Designing a minibinder for a Streptomyces SHS2 domain-containing protein

The target is an SHS2 domain-containing protein from Streptomyces, possibly just one domain of it. The binder is a helical miniprotein of 72 residues.

Target sequence: MTYAVADLGGGTTEVSVVADGVVQMTGYAGGGEASVGEFTPAQARELATALVRAADEAENLAPSEPVSVKAQDLRRGDVRDGDRSMTVDRVKVDEAISTAHVTWKSDAGRTWTQSYAMDTDIRLRRRGPQAAG

Starting binder: SKEEEEAREWREEVLDMIEIIRESLSPAERERNAAAIERAKELVKGLSLAQLKTLAEKLDKGGVAGIEAFVQ

Predicted structure:
Amino acid sequence: MTYAVADLGGGTTEVSVVADGVVQMTGYAGGGEASVGEFTPAQARELATALVRAADEAENLAPSEPVSVKAQDLRRGDVRDGDRSMTVDRVKVDEAISTAHVTWKSDAGRTWTQSYAMDTDIRLRRRGPQAAG
Amino acid sequence: SKEEEEAREWREEVLDMIEIIRESLSPAERERNAAAIERAKELVKGLSLAQLKTLAEKLDKGGVAGIEAFVQ
């Protein structure tokens, strides 16, 4: 059985069992050039773990420079730049009093609500994912 | 001990909340409340788990007013 994953450059990576105890991973560039790796089952599991960790890191460590956003522009999933991870759970903007009510969620799951002037600069370690709705 | 670990975690979270409150203040408000904020951070170091949980509730409900009440 062959598994295939597309990459950013229009190429693909294919993974298959090619013999007893051998997992093969073949990368195809858009020009047809291939690279080949062969792994034991244990090595294949180590690679899978490394890929998951790298994906998490890429999502959490995208450009090392923290970003600043206005409180009114916070969204669910934004992570505060601080000693512990506080994540935006909800934002309610009350334009009548120029206030953003931000609910932070700690790693322990507790929520804390703080009111900010809408234009307060908030430093973030990373932005949350863009929500489709 | 379990209680000591839980107190450490609560203390760290309470310290984060105090800093979040400070960040929500205008520059003038930060200056005006600087002594109370620093005093609160010092007092938090010595609180029991029960005291930390009580303070956390005051911070969630009152923001900087909770800090002022705590340090009086």

The site spans strands carrying the target's R80, W104, S106, R110, W112, T113, Q114 and Y116, and a loop carrying R84 and M86. The binder meets it with helices 1 and 3. All structures here, and all verdicts on binding, come from computation rather than measurement. Each step mutates the binder and is compared with the reference, the best design up to that point.

1. What does D16A do in helix 1? It is predicted to boost binding and becomes the reference. The aspartate lies against the target's R84 without forming a salt bridge, and alanine keeps that contact, perhaps avoiding the cost of shielding a charge from water. The binder's E9 also gains a salt bridge with the target's R110.

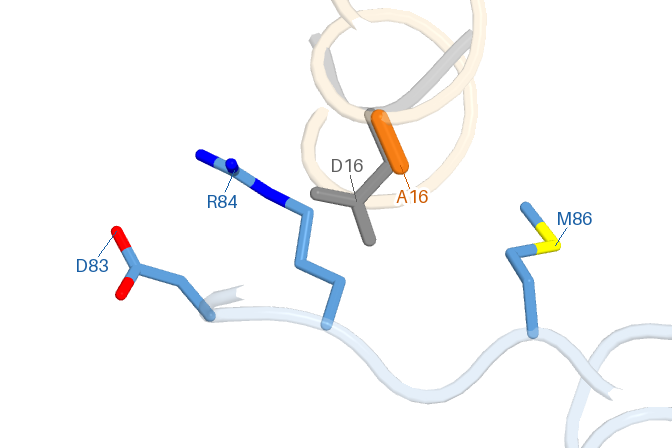
D16A near the target's D83, R84 and M86, with the old side chain gray, the new one orange and target residues blue. Dashes in these pictures mark polar contacts in a single prediction; a bond that most other predictions lack is treated as absent in the text.

2. How does E12V in helix 1 fare alongside A56Q in helix 3? The pair is predicted to be deleterious and is dropped. Valine still touches the target's R84 but cannot keep the salt bridge. Glutamine loses alanine's contact with the target's W112, and the binder's D60 loses its hydrogen bond to the target's T113 backbone.

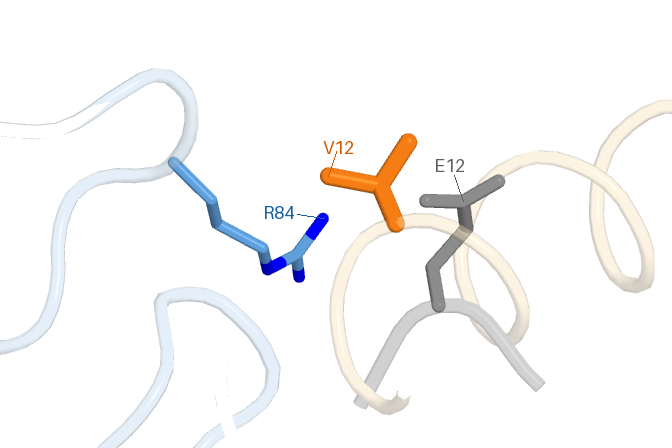
E12V beside the target's R84.

3. What follows from L15E and E19Y, both in helix 1? They are predicted to diminish binding greatly and are discarded. In the reference, L15 has no lasting contact with the target and E19 only grazes the target's R80. The variant cannot be placed reliably, so contacts offer no explanation.

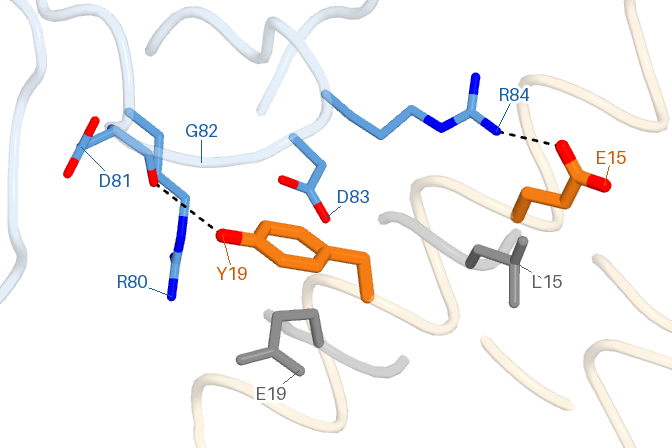
L15E and E19Y with the target's R80, D83 and R84.

4. What about E13Q with I21M in helix 1? These are predicted to be strongly deleterious and are not kept. Glutamine retains the hydrogen bond to the target's S106 but loses the one to W112 and the salt bridge with R110. Methionine sits more fully against the target's Q114 than isoleucine does, while the binder's A56 and D60 lose their contacts. The missing charge is a plausible cause, though it is not isolated.

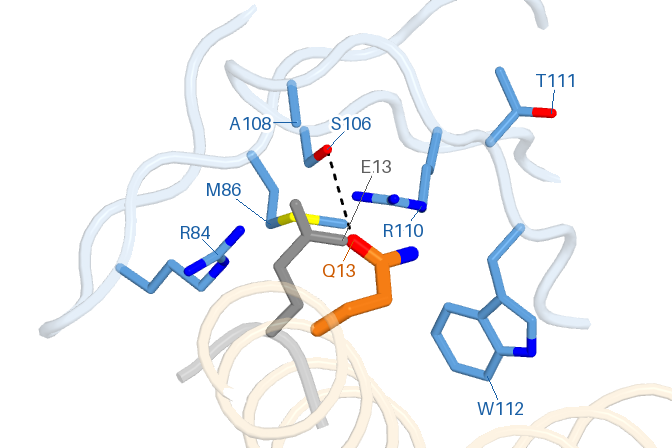
E13Q among the target's S106, R110 and W112.

5. How does D60Y affect helix 3? It is predicted to diminish binding, so the reference stands. Tyrosine rests on the target's W112 in place of aspartate's hydrogen bond to the T113 backbone. The binder's A56 leaves W112 and its E9 bridge to R110 breaks, suggesting that the bulky ring shifts the fit.

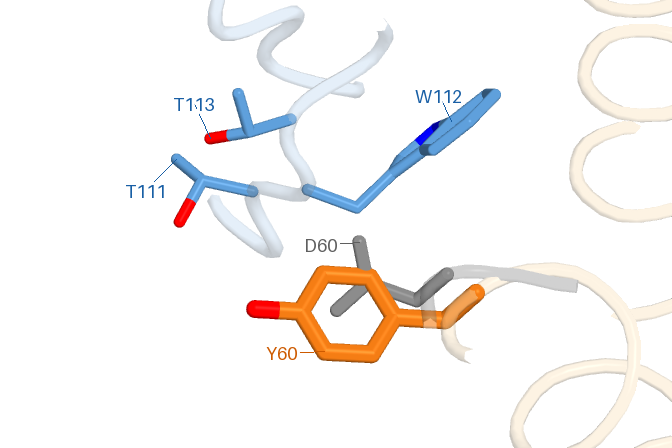
D60Y by the target's W112 and T113.

6. What happens when helix 1 takes E13L and A16P? The combination is predicted to be deleterious and is set aside. Leucine lies against the target's R110 but forms neither glutamate's salt bridge nor its hydrogen bonds to S106 and W112. Proline touches the target's M86 as well as R84, yet may strain the helix. Either mutation could be responsible.

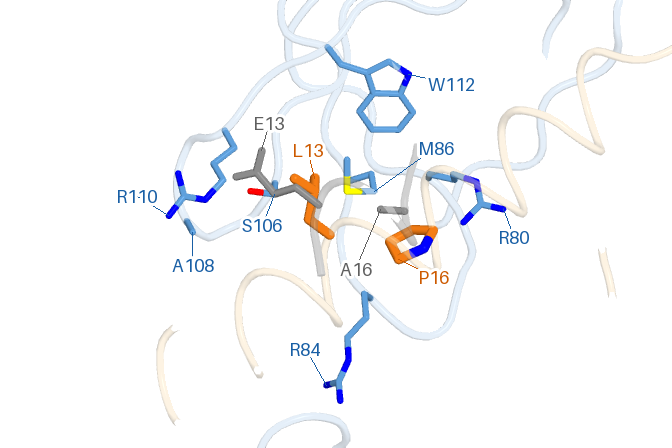
E13L and A16P with the target's R84, M86, S106 and R110.

7. Where do E12Q and E19D in helix 1 lead? They are predicted to be neutral, and the reference is unchanged. Glutamine stays against the target's R84 without the salt bridge, while position 19 still only brushes R80. The bridge from position 12 therefore seems dispensable, which points toward A56Q as the trouble in step 2.

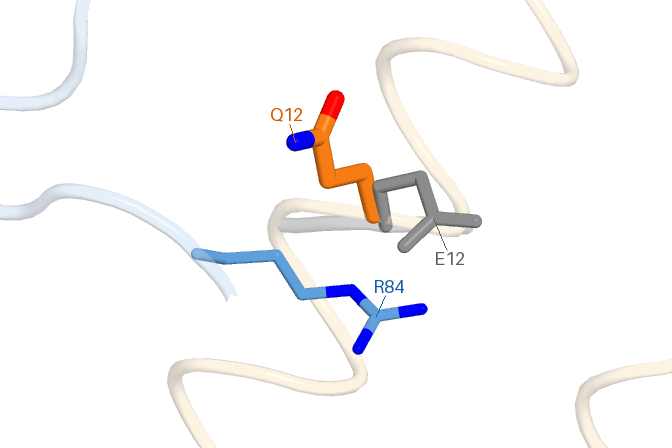
E12Q next to the target's R84.

8. What is the effect of E19R and E23A in helix 1? They are predicted to diminish binding sharply and are rejected. No dependable model of the complex emerges. Alanine cannot form the salt bridge that E23 makes with the target's R80, and the new arginine may repel that same residue.

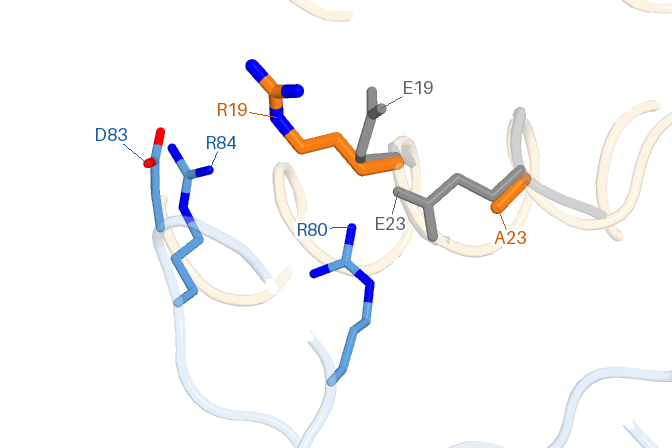
E19R and E23A near the target's R80 and R84, with the variant laid onto the earlier design's pose.

9. What does G63A do in a binder loop? It is predicted to be neutral and is not adopted. Glycine and alanine both just skim the target's Q114, so the extra methyl group apparently finds little to do.

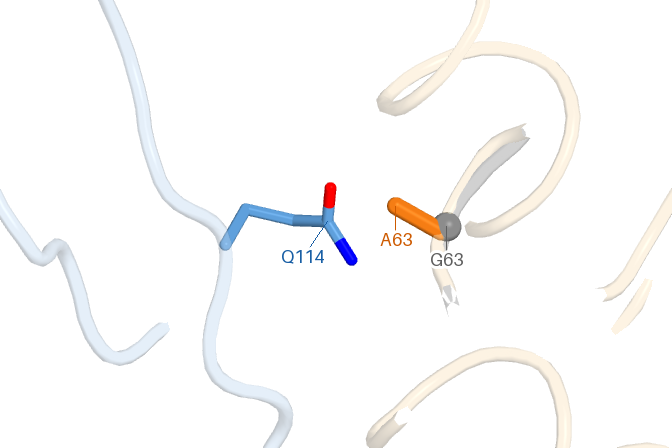
G63A near the target's Q114.

10. How does A16P fare alone? It is predicted to be deleterious, and alanine stays. Proline keeps the contact with the target's R84, but the binder's E12 no longer lies against that arginine. Lacking a backbone NH, proline probably distorts helix 1.

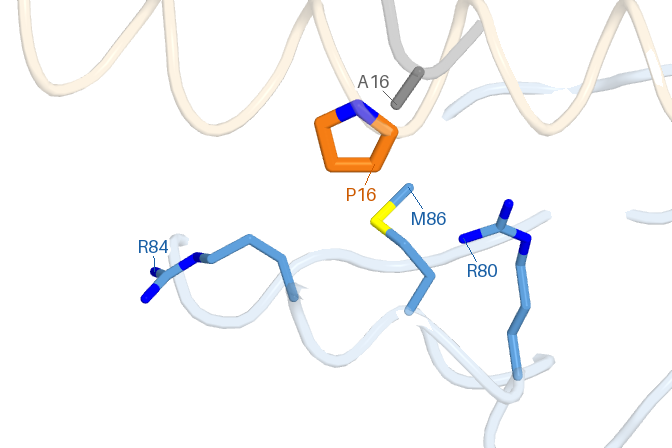
A16P with the target's R80, R84 and M86.

11. What comes of I20M in helix 1? The mutation is predicted to diminish binding and is dropped. Isoleucine nestles among the target's R80, M86, W104 and Q114. Methionine trades Q114 for W112, which loses its contact with the binder's A56. A compact, branched side chain seems to suit this patch better than a long, flexible one.

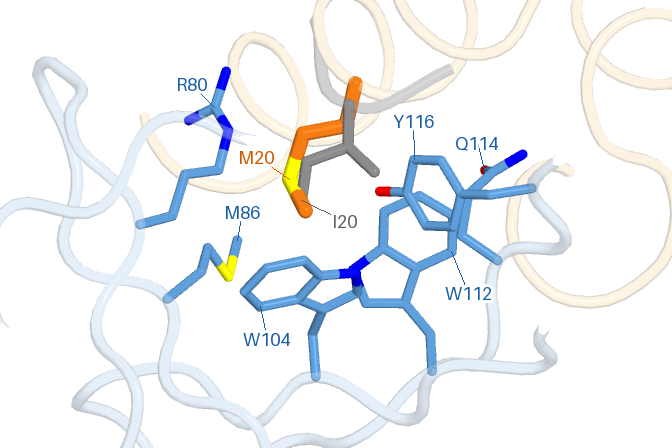
I20M among the target's R80, M86, W104, W112 and Q114.

12. What about I21L in helix 1 with D60N in helix 3? Together they are predicted to be deleterious and are not retained. Leucine, like isoleucine, hardly reaches the target's Q114, and asparagine preserves the hydrogen bond to the T113 backbone. Helix 1 even adds contacts with the target's W112 and M86, so the contacts leave this result unexplained.

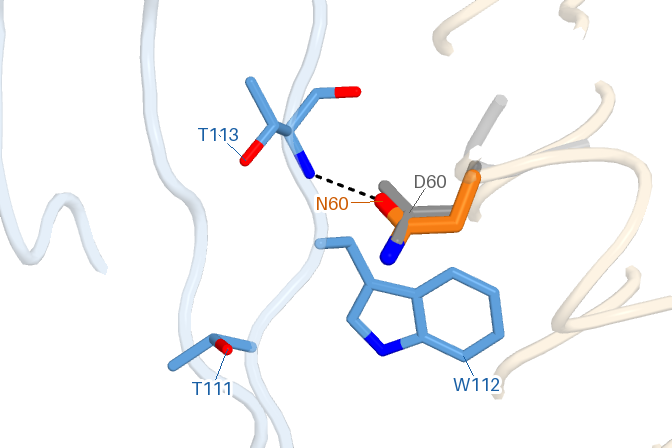
D60N beside the target's W112 and T113.

13. How do E19L in helix 1 and D60A in helix 3 perform? They are predicted to diminish binding and are discarded. Position 19 remains at the fringe of the target's R80, while alanine touches W112 instead of bonding to T113. The binder's E9 and E12 lose their salt bridges and its A56 leaves W112, losses that new nonpolar contacts from A16 and I20 apparently do not offset.

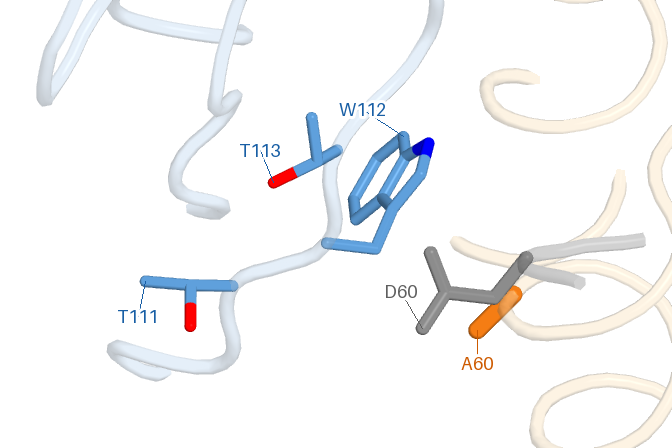
D60A by the target's W112 and T113.

14. What do L15M and S24N do in helix 1? They are predicted to be highly deleterious, and neither is kept. Position 15 stays clear of the target. Serine hydrogen bonds to the target's Q114 and lies against Y116, whereas asparagine keeps only Y116, and the binder's I20 loses the target's W104. The larger residue at 24 is the likelier cause, though it is not tested alone.

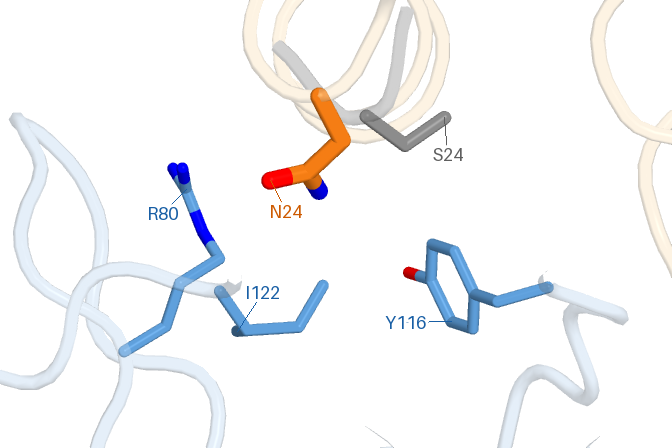
S24N near the target's R80 and Y116, with the old binder laid onto the new pose.

15. What happens with A56E in helix 3? It is predicted to diminish binding, so the reference holds. As with glutamine in step 2, position 56 loses the target's W112 and the binder's D60 loses its bond to T113. A long, polar side chain appears to fit poorly where alanine meets the ring.

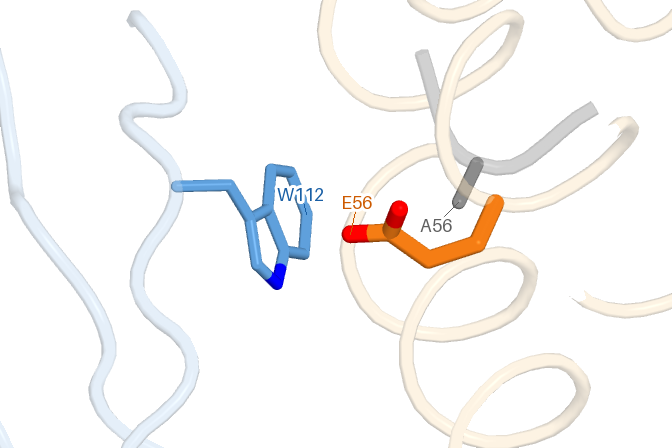
A56E beside the target's W112.

16. What results from E13D in helix 1 and V44A in helix 2? The pair is predicted to be beneficial and becomes the reference. Aspartate keeps the links to the target's S106 and R110, adds a salt bridge with R84, and touches W112 instead of hydrogen bonding to it. Position 44 is away from the target, so the shorter acid is the likelier contributor, without proof. The binder's A16 gains the target's M86, while the E9 bridge, A56 contact and D60 hydrogen bond disappear.

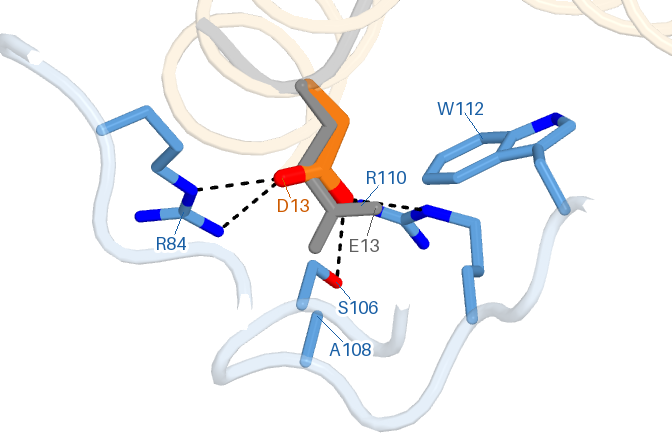
E13D with the target's R84, S106, R110 and W112, with the old binder laid onto the new pose.

17. How does E5D in helix 1 combine with D60L in helix 3? The two are predicted to be deleterious and are dropped. Neither acid at position 5 engages the target, and leucine rests on the target's W112 just as aspartate now does. The contacts reveal no cause.

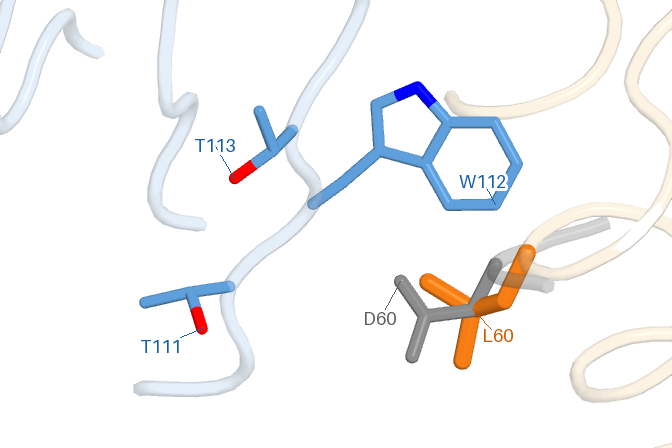
D60L next to the target's W112 and T113.

18. What about E23D in helix 1 and A28G in helix 2? They are predicted to diminish binding and are set aside. Aspartate still pairs with the target's R80. The binder's E19 now does too, but comes close to the target's like-charged D83, and the binder's D13 loses its R84 bridge. Position 28 is off the interface, though glycine may loosen its helix.

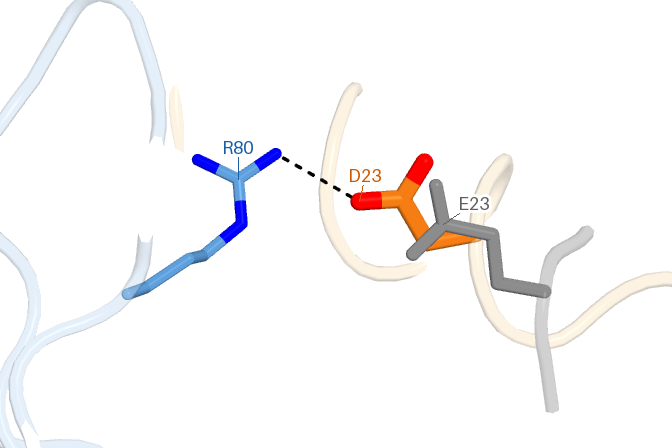
E23D beside the target's R80.

19. What do E9S in helix 1 and D60K in helix 3 bring? They are predicted to boost binding and are carried forward. Where glutamate only skirts the target's R84, A108 and R110, serine hydrogen bonds to R110. Lysine stays against the target's W112, where its long chain and positive charge could suit the aromatic ring. The binder's E19 also settles against R80, while D13 leaves W112. Neither mutation can be credited alone.

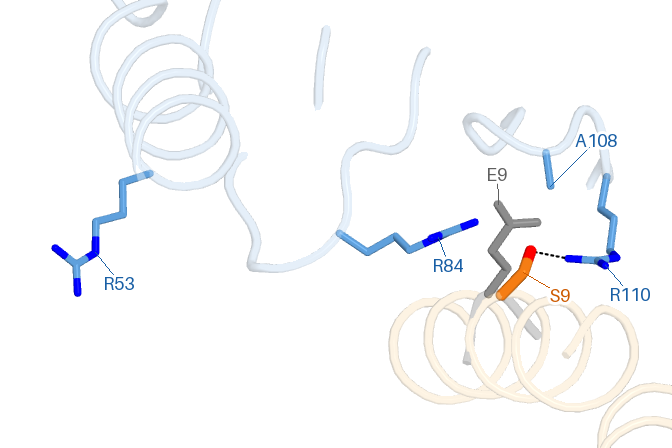
E9S near the target's R84, A108 and R110.

The best design carries E9S, E13D, D16A, V44A and D60K. It is predicted to bind far better than the starting design, with a confidently modelled interface.

Final binder: SKEEEEARSWREDVLAMIEIIRESLSPAERERNAAAIERAKELAKGLSLAQLKTLAEKLKKGGVAGIEAFVQ

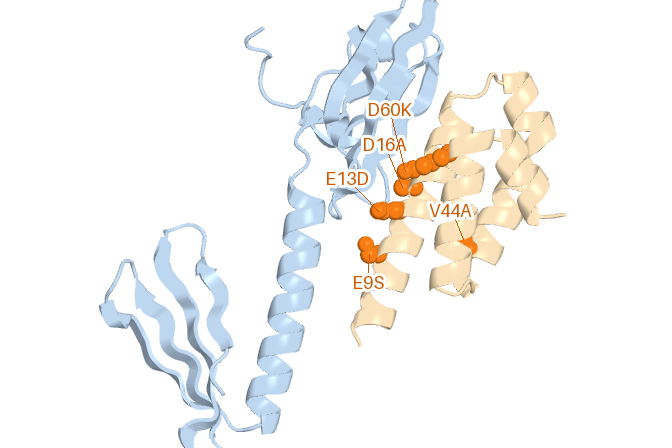
The whole final complex, with the target pale blue, the binder pale orange and side chains that differ from the start as orange spheres.

What does this target want? The predictions favor a binder whose helix 1 carries most of the interface, with acids at both ends of a nonpolar core. Aspartate at 13 pairs with the target's R110 and S106, and glutamate at 23 pairs with R80. Between them, alanine at 16 meets the target's R84 and M86, methionine at 17 meets W112, and isoleucine at 20 meets R80, M86, W104 and Q114. Serines at 9 and 24 hydrogen bond to the target's R110 and Q114 respectively, while the binder's W10 also lies against R110. From helix 3, the binder's L59 and K60 cover the target's W112.

The predictions disfavor proline at binder position 16, methionine at 20, glutamate at 56 and tyrosine at 60. Paired mutations suggest, less firmly, avoiding an uncharged residue at 13, a shortened side chain at 23, a larger one at 24, and tyrosine or arginine at 19.